# Nanobody variants against a Planctomycetota dioxygenase ferredoxin subunit

The target was the ferredoxin subunit of 3-phenylpropionate/cinnamic acid dioxygenase from Planctomycetota.

Target sequence: MEGYELVAKESEFEQDGRKEVIVDDVPVLLIKQDGKYYAIEDVCSHDGQPLTDGPIENCQITCPRHGAKFDLATGAALCMPATEGIPTYDIKIEAGEIWLCEN

Starting nanobody, numbered sequentially: QVQLQESGGGLVQPGGSLRLSCAASGSIVDILAMGWYRQVPGKERELVATINKYDETAFADSARGRFTISRGNAKNTVYLQMNNLKPEDTAVYYCWSVTLSNPRSGTWGQGTQVTVSS

Here is the predicted structure of the unmutated complex.
């Protein structure tokens, strides 16, 4: 699959959850929420800290330190103090395998 | 454009301590955060600890309470103090940094081996 990198199997996500992965030397957070997958760069654009443990609600992840929120589907910054969005990754699922590509 | 040089790894007995150092050089004025990841052979890299330019820290659950992270006076060096080390802490430890100006250009060090065994 051109441009895509294998990062996980669907069997790892029998329930909603998240997995830290590395894609082309970039920390990425793979998320399953309400049966749907998302992938975002695991770095808050405001303070450089990981988003790994951030609460997820309404298709948004919140940085627990200063309350910056990002949309999981688009990576858009939704409130201060973040002013920049974060990169997202395209996801393909084939034969029970989850593949990511830079968006 | 940022180069990272790690040091301080080695062999230690369970319950022991090590202090890892990472010095950044090059275009260091844009660094937003620095920290440490580790990798056990056959597994993916996982976060250990980070510190940002505001001196705020984050730790993985496995490190919380045993490890501390700090910056040197010049703010281009970070230290990971690892106490009460356990065999499961055995890994290659990588220094990591990120700049805001190019979010997909995070930089990794070469790695330093930490081995905890009796």
């Amino acid at each position: 699959m051109e441009g895509y990198e294998l990062v996980a199997k669907e069997s790892e996500f029998e329930q909603d959850g998240r997995k830290e992965v590395i894609v082309d030397d970039v920390p990425v957070l793979l998320i399953k929420q309400d049966g749907k997958y998302y992938a975002i760069e695991d770095v808050c654009s405001h303070d450089g800290q990981p988003l790994t443990d951030g609460p997820i609600e309404n298709c948004q992840i919140t940085c627990p330190r200063h309350g910056a929120k990002f949309d999981l589907a688009t990576g858009a910054a939704l409130c201060m103090p973040a002013t920049e969005g974060i990169p997202t990754y395209d996801i393909k699922i084939e034969a029970g395998e989850i593949w990511l590509c830079e968006n | 454009q940022v180069q990272l040089q790690e040091s301080g790894g080695g062999l230690v007995q369970p319950g022991g301590s090590l202090r890892l150092s990472c010095a950044a050089s090059g275009s260091i004025v844009d660094i937003l955060a620095m920290g440490w990841y580790r990798q056990v052979p056959g597994k993916e890299r996982e976060l250990v600890a980070t510190i940002n330019k505001y001196d705020e820290t984050a730790f993985a659950d496995s490190a919380r309470g045993r490890f501390t992270i700090s910056r040197g006076n010049a703010k281009n060096t970070v230290y990971l103090q690892m106490n009460n080390l356990k065999p499961e802490d055995t890994a290659v430890y990588y220094c990591w940094s990120v700049t805001l100006s190019n979010p997909r250009s995070g930089t990794w060090g070469q790695g330093t081996q930490v081995t905890v065994s009796s």

All structures and binding effects described here came from computational prediction, not laboratory measurement.

## Gln50, Tyr57 and Thr100

Glutamine in place of Thr50, tyrosine in place of Thr57 and threonine in place of Leu100 were compared with the starting nanobody, the first reference, and predicted binding was worse. In CDR2, Thr50 had hydrogen-bonded to target Gln49 and rested against Pro50, while Thr57 only grazed Gln49. In CDR3, Leu100 had touched target Ser45. The variant could not be placed reliably, leaving the cause unresolved.

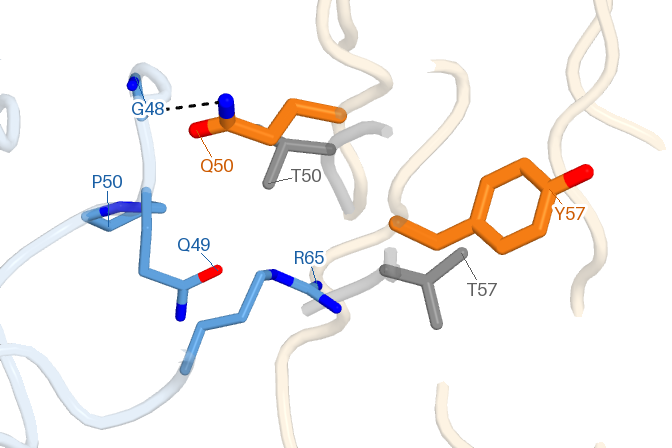
Glutamine in place of Thr50 and tyrosine in place of Thr57 near target Gln49 and Pro50, with old side chains gray, new ones orange and target residues blue. These views use one predicted model apiece and draw its polar contacts as dashes; a bond that most other predictions lack is treated as absent in the text.

## Asp56, Leu58 and His105

Introduced together, aspartate in place of Glu56, leucine in place of Ala58 and histidine in place of Ser105 improved predicted binding. Asp56 kept the hydrogen bonds to target Gln49 and His66, still near the like-charged Asp47. Leu58 packed against target Pro50, which alanine had hardly reached. In CDR3, His105 added a backbone hydrogen bond to target Glu41. Either new contact may have helped, and this variant became the reference.

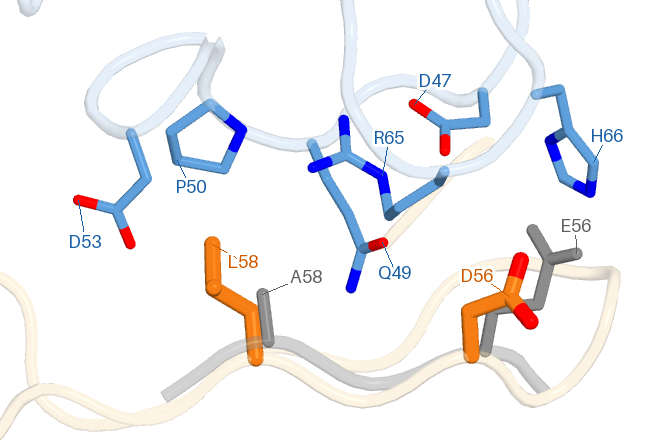
Aspartate in place of Glu56 and leucine in place of Ala58, with target Gln49, Pro50 and His66.

## Trp54, Lys58 and Ser104

Tryptophan in place of Tyr54, lysine in place of Leu58 and serine in place of Arg104 brought a steep decline in predicted binding. In CDR2, Tyr54 had hydrogen-bonded to target His46 and lain against Asp47 and His66. Leu58 had covered target Pro50, and Arg104, in CDR3, had touched target Pro87. No dependable complex emerged to separate the effects.

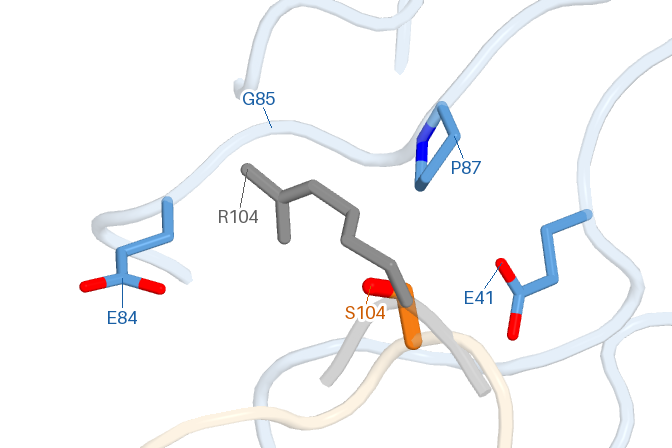
Serine in place of Arg104, near target Glu41, Glu84 and Pro87.

## Thr98

The outcome of threonine in place of Val98, in CDR3, was a predicted gain in binding. Valine had packed against target Val43 and Gly48. Threonine, similar in shape but carrying a hydroxyl, gave up Val43, stayed against Gly48 and hydrogen-bonded to its backbone. Glycine leaves its backbone accessible, which probably suited a small polar neighbor. Thr98 was carried forward.

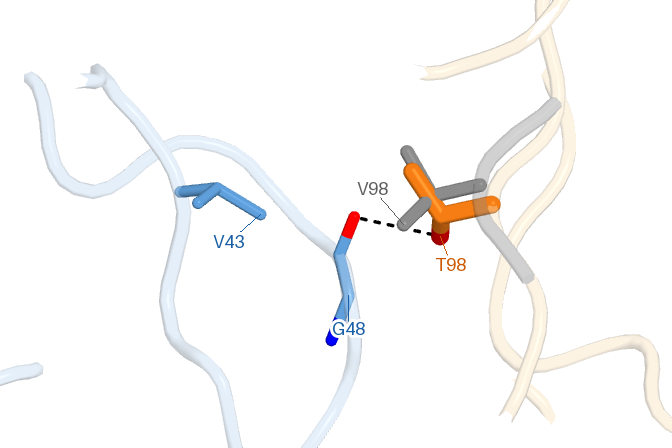
Threonine in place of Val98, beside target Val43 and Gly48.

## Ile32, Phe58 and Pro105

The combination of isoleucine in place of Leu32, phenylalanine in place of Leu58 and proline in place of His105 greatly weakened the modelled interaction. Ile32 preserved the CDR1 contacts with target Asp47 and Gly48, and Phe58 reached beyond target Pro50 to Thr52 and Asp53. Pro105 lost histidine's packing against target Val26 and its backbone bond to Glu41. Proline lacks a backbone NH, making it a plausible but unproven culprit.

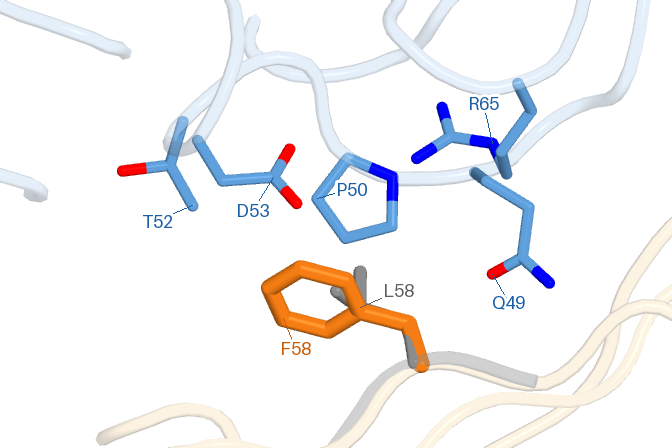
Phenylalanine in place of Leu58, with target Pro50, Thr52 and Asp53.

## Gly28, Val98 and Gly105

With glycine in place of Ile28, valine in place of Thr98 and glycine in place of His105, the nanobody was predicted to bind more weakly. Position 28, in CDR1, had no stable contact either way. Val98 forfeited the hydrogen bond to target Gly48, undoing the earlier gain. Gly105 kept the backbone bond to target Glu41 but no longer reached Val26, which may have added to the cost.

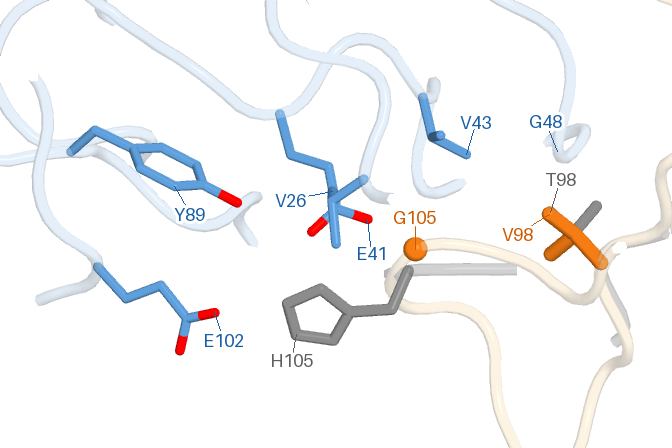
Glycine in place of His105 and valine in place of Thr98, with target Val26, Glu41 and Gly48.

## Ala58

Alanine in place of Leu58 was judged far worse than the reference in predicted binding. It lost the packing against target Pro50 and only brushed Gln49 and Arg65. This lone reversal showed that leucine mattered, probably because a methyl group was too short to cover the nonpolar proline ring.

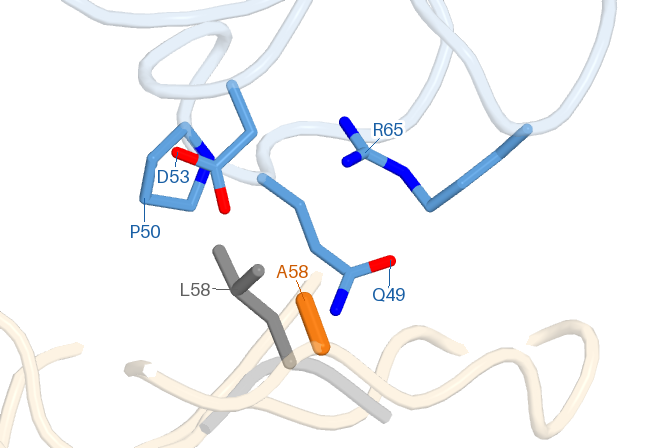
Alanine in place of Leu58, near target Gln49, Pro50 and Arg65.

## Leu52, Asp54 and Tyr104

When combined, leucine in place of Asn52, aspartate in place of Tyr54 and tyrosine in place of Arg104 severely impaired predicted binding. Asn52, in CDR2, had hydrogen-bonded to target Asp47 and Gln49, which a leucine side chain cannot do. Asp54 swapped a ring for a negative charge at a position next to target Asp47, and Arg104 had touched target Glu41 and Pro87. Without a trustworthy structure, these remained only possible causes.

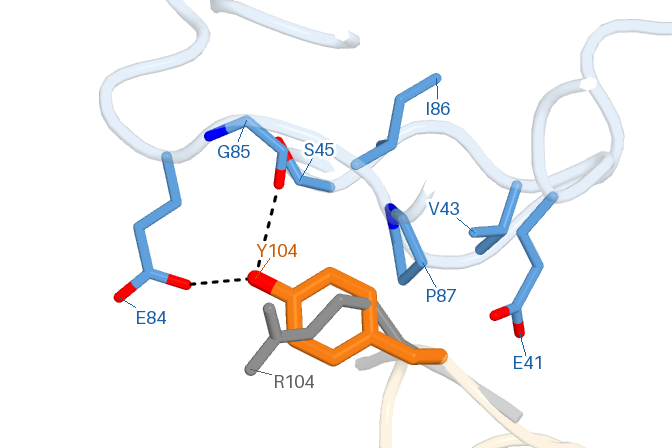
Tyrosine in place of Arg104, near target Glu41, Val43 and Pro87.

## Lys100

Lysine in place of Leu100 produced no real shift in predicted binding. Neither side chain held a stable target contact from this CDR3 position, which probably explained the tolerance for charge. The reference kept leucine.

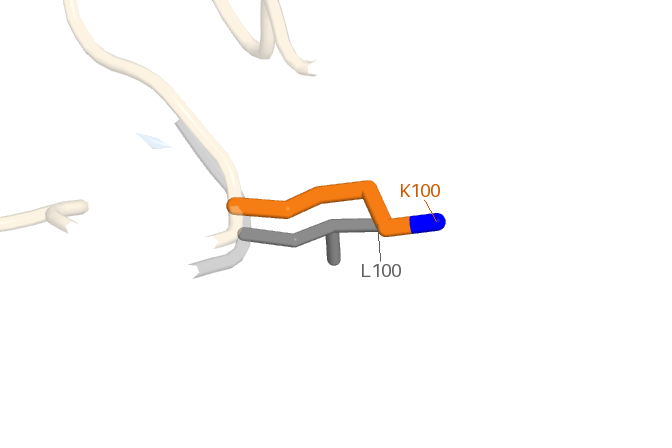
Lysine in place of Leu100, with no target residue close enough to draw.

## Asp28 and Glu57

The result of aspartate in place of Ile28 and glutamate in place of Thr57 was a gain in predicted binding. Local contacts did not explain it: position 28 stayed clear of the target, and position 57 still only skimmed target Gln49. Elsewhere, binder Arg104 gained a salt bridge to target Glu84, a hydrogen bond to the Gly85 backbone and contact with Val43. Both mutations entered the reference.

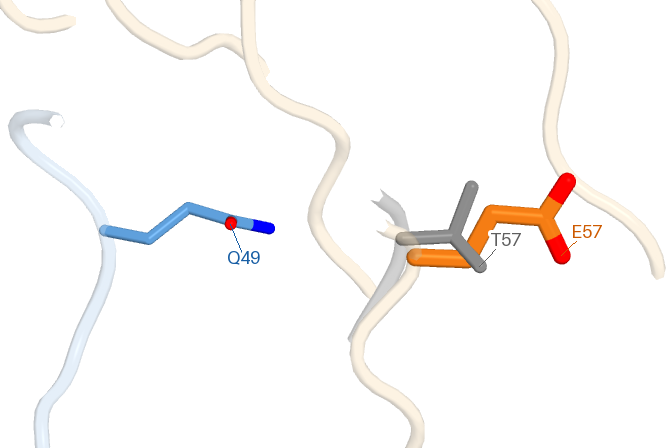
Glutamate in place of Thr57, beside target Gln49.

## Tyr50

Tyrosine in place of Thr50 sharply weakened the predicted interaction. Threonine had fitted against target Gln49 and Pro50, bonding to Gln49 through both side chain and backbone. The variant had no reliable binding arrangement, and a large ring may simply not have fitted there.

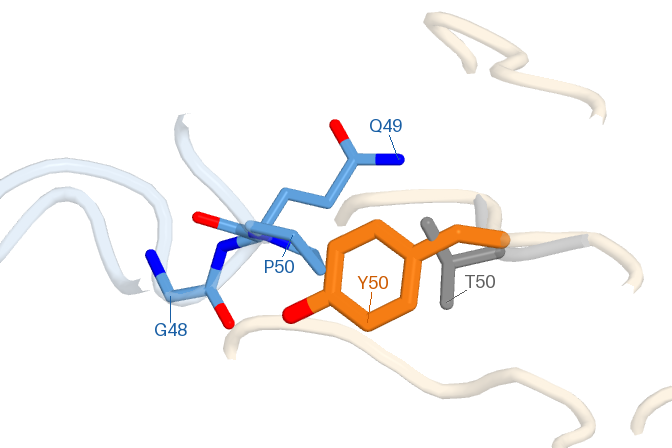
Tyrosine in place of Thr50, overlaid on the earlier design's pose beside target Gln49 and Pro50.

## Gly32, Asn50 and Lys54

With glycine in place of Leu32, asparagine in place of Thr50 and lysine in place of Tyr54, predicted binding was much weaker. All three original residues had touched the target loop spanning His46 to Pro50, and the new contacts could not be established. Every replacement of Thr50 or Tyr54 had ended this way, although Tyr54 was never changed alone.

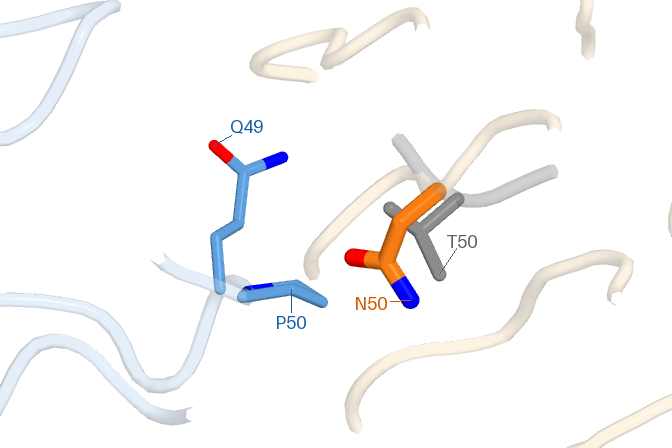
Asparagine in place of Thr50, near target Gln49 and Pro50.

## Ser104

Serine in place of Arg104, this time alone, was judged better than the reference in predicted binding. It surrendered the salt bridge to target Glu84 and the contacts with Val43, Gly85 and Ile86, keeping only Pro87. Binder Tyr54 meanwhile regained a hydrogen bond to target His46. The contacts offered little explanation, though immobilizing a long, flexible arginine may have cost more than it returned. Serine was retained, and its earlier partners, Trp54 and Lys58, now looked the likelier cause of that decline.

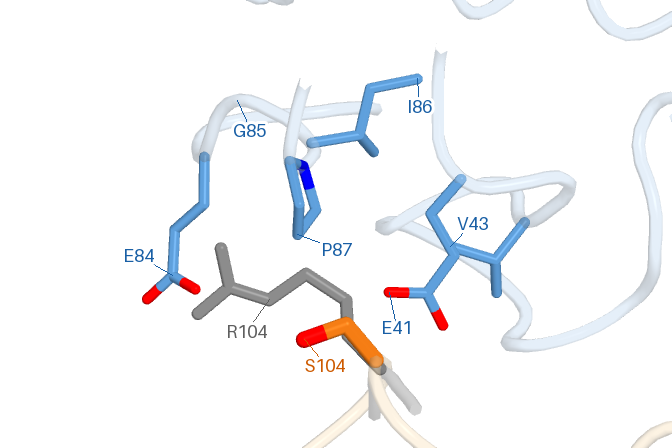
Serine in place of Arg104, with target Val43, Glu84 and Pro87.

## Glu56, Arg104 and Asn105

Together, glutamate in place of Asp56, arginine in place of Ser104 and asparagine in place of His105 badly impaired predicted binding. Glu56 matched aspartate's contacts, and Arg104 restored the bridge to target Glu84 while reversing the previous gain. Asn105 kept the backbone bond to target Glu41 but lost histidine's Val26 packing and side-chain bonds to Glu41 and Glu102. The two CDR3 mutations seemed the likelier causes.

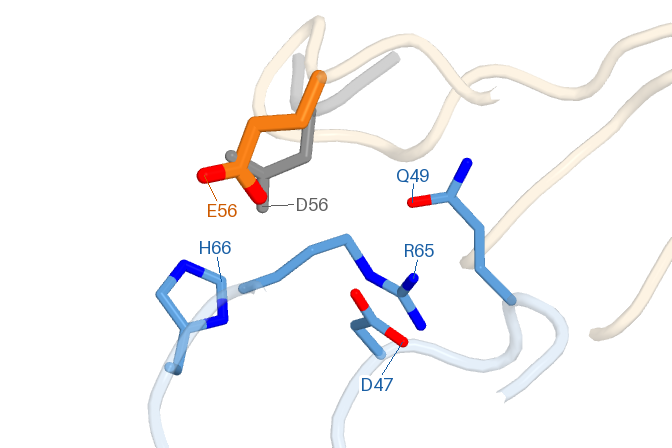
Glutamate in place of Asp56, with target Asp47, Gln49, Arg65 and His66.

## Asn98

Asparagine in place of Thr98 gave no appreciable shift in predicted binding. It likewise packed against target Gly48 and bonded to its backbone, supporting the inference that this hydrogen bond mattered more than side-chain shape. Threonine stayed in the reference.

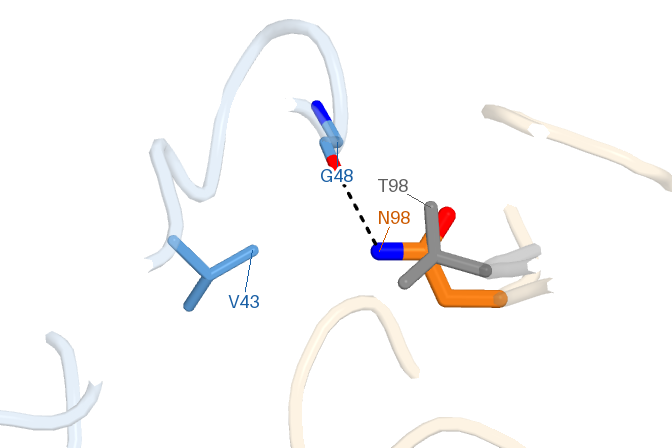
Asparagine in place of Thr98, beside target Val43 and Gly48.

## Gly32, Glu56 and Thr104

The outcome of glycine in place of Leu32, glutamate in place of Asp56 and threonine in place of Ser104 was a predicted gain in binding. Gly32 largely withdrew from target Asp47 and Gly48, while Glu56 again preserved aspartate's contacts. Thr104 kept target Pro87 and added Glu41 and Val43, plausibly through its extra methyl group. Binder framework residue Arg45 also formed a salt bridge with target Asp25. No mutation could be credited individually, and all three were carried forward.

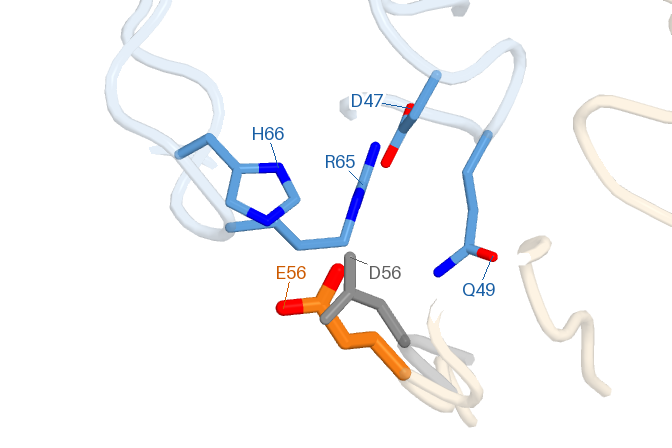
Glutamate in place of Asp56, near target Gln49, Arg65 and His66.

## Met57

Methionine in place of Glu57 left the predicted interaction essentially unchanged. Both only grazed target Gln49, although binder Ile51 gained a backbone bond to it. Negative charge at position 57 therefore seemed dispensable, and the reference stood.

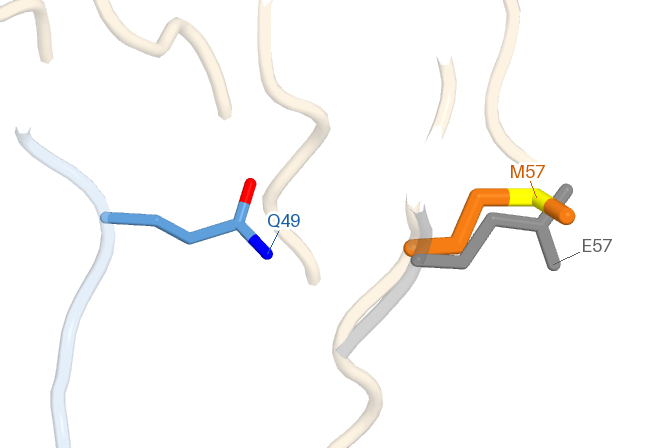
Methionine in place of Glu57, beside target Gln49.

## The resulting design and the target's preferences

The best design was the variant that introduced Gly32, Glu56 and Thr104. It also carried Asp28, Glu57, Leu58, Thr98 and His105, and was predicted to bind far better than the starting nanobody, with a confidently modelled interface.

Final sequence: QVQLQESGGGLVQPGGSLRLSCAASGSDVDIGAMGWYRQVPGKERELVATINKYDEELFADSARGRFTISRGNAKNTVYLQMNNLKPEDTAVYYCWSTTLSNPTHGTWGQGTQVTVSS

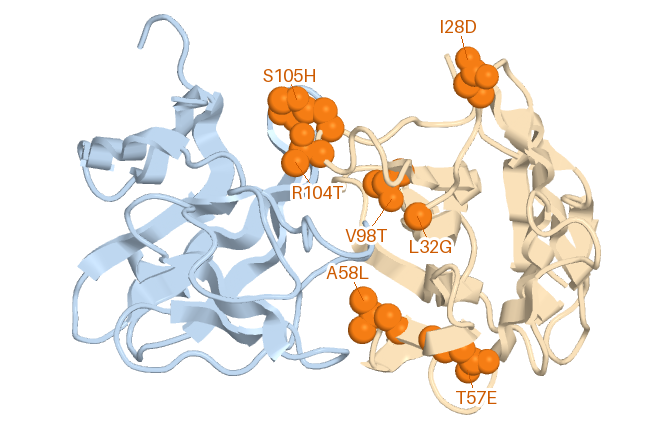
The whole final complex, with the target pale blue, the binder pale orange and side chains that differ from the start as orange spheres.

The predictions favored a close fit to the target loop from Asp47 to Pro50. The clearest preferences were leucine at binder position 58 to cover target Pro50, threonine or asparagine at 98 to bond with the target Gly48 backbone, and the compact Thr50 against target Gln49. Asn52 supplied hydrogen bonds to the same loop, while Tyr54 and either acidic residue at 56 engaged target His66.

Around target Glu41, the predictions favored serine or threonine at binder position 104 and, less conclusively, histidine at 105, which also reached target Val26 and Glu102. Framework residues Tyr37, Arg45 and Trp108 held the target's Ile22 to Pro27 stretch. Positions 57 and 100 tolerated the single substitutions tried.

The predictions argued against bulk at binder position 50, alanine at 58, valine at 98 and arginine at 104, despite its salt bridge. Replacements of Asn52, Tyr54 or His105 also fared poorly, though only ever alongside other mutations.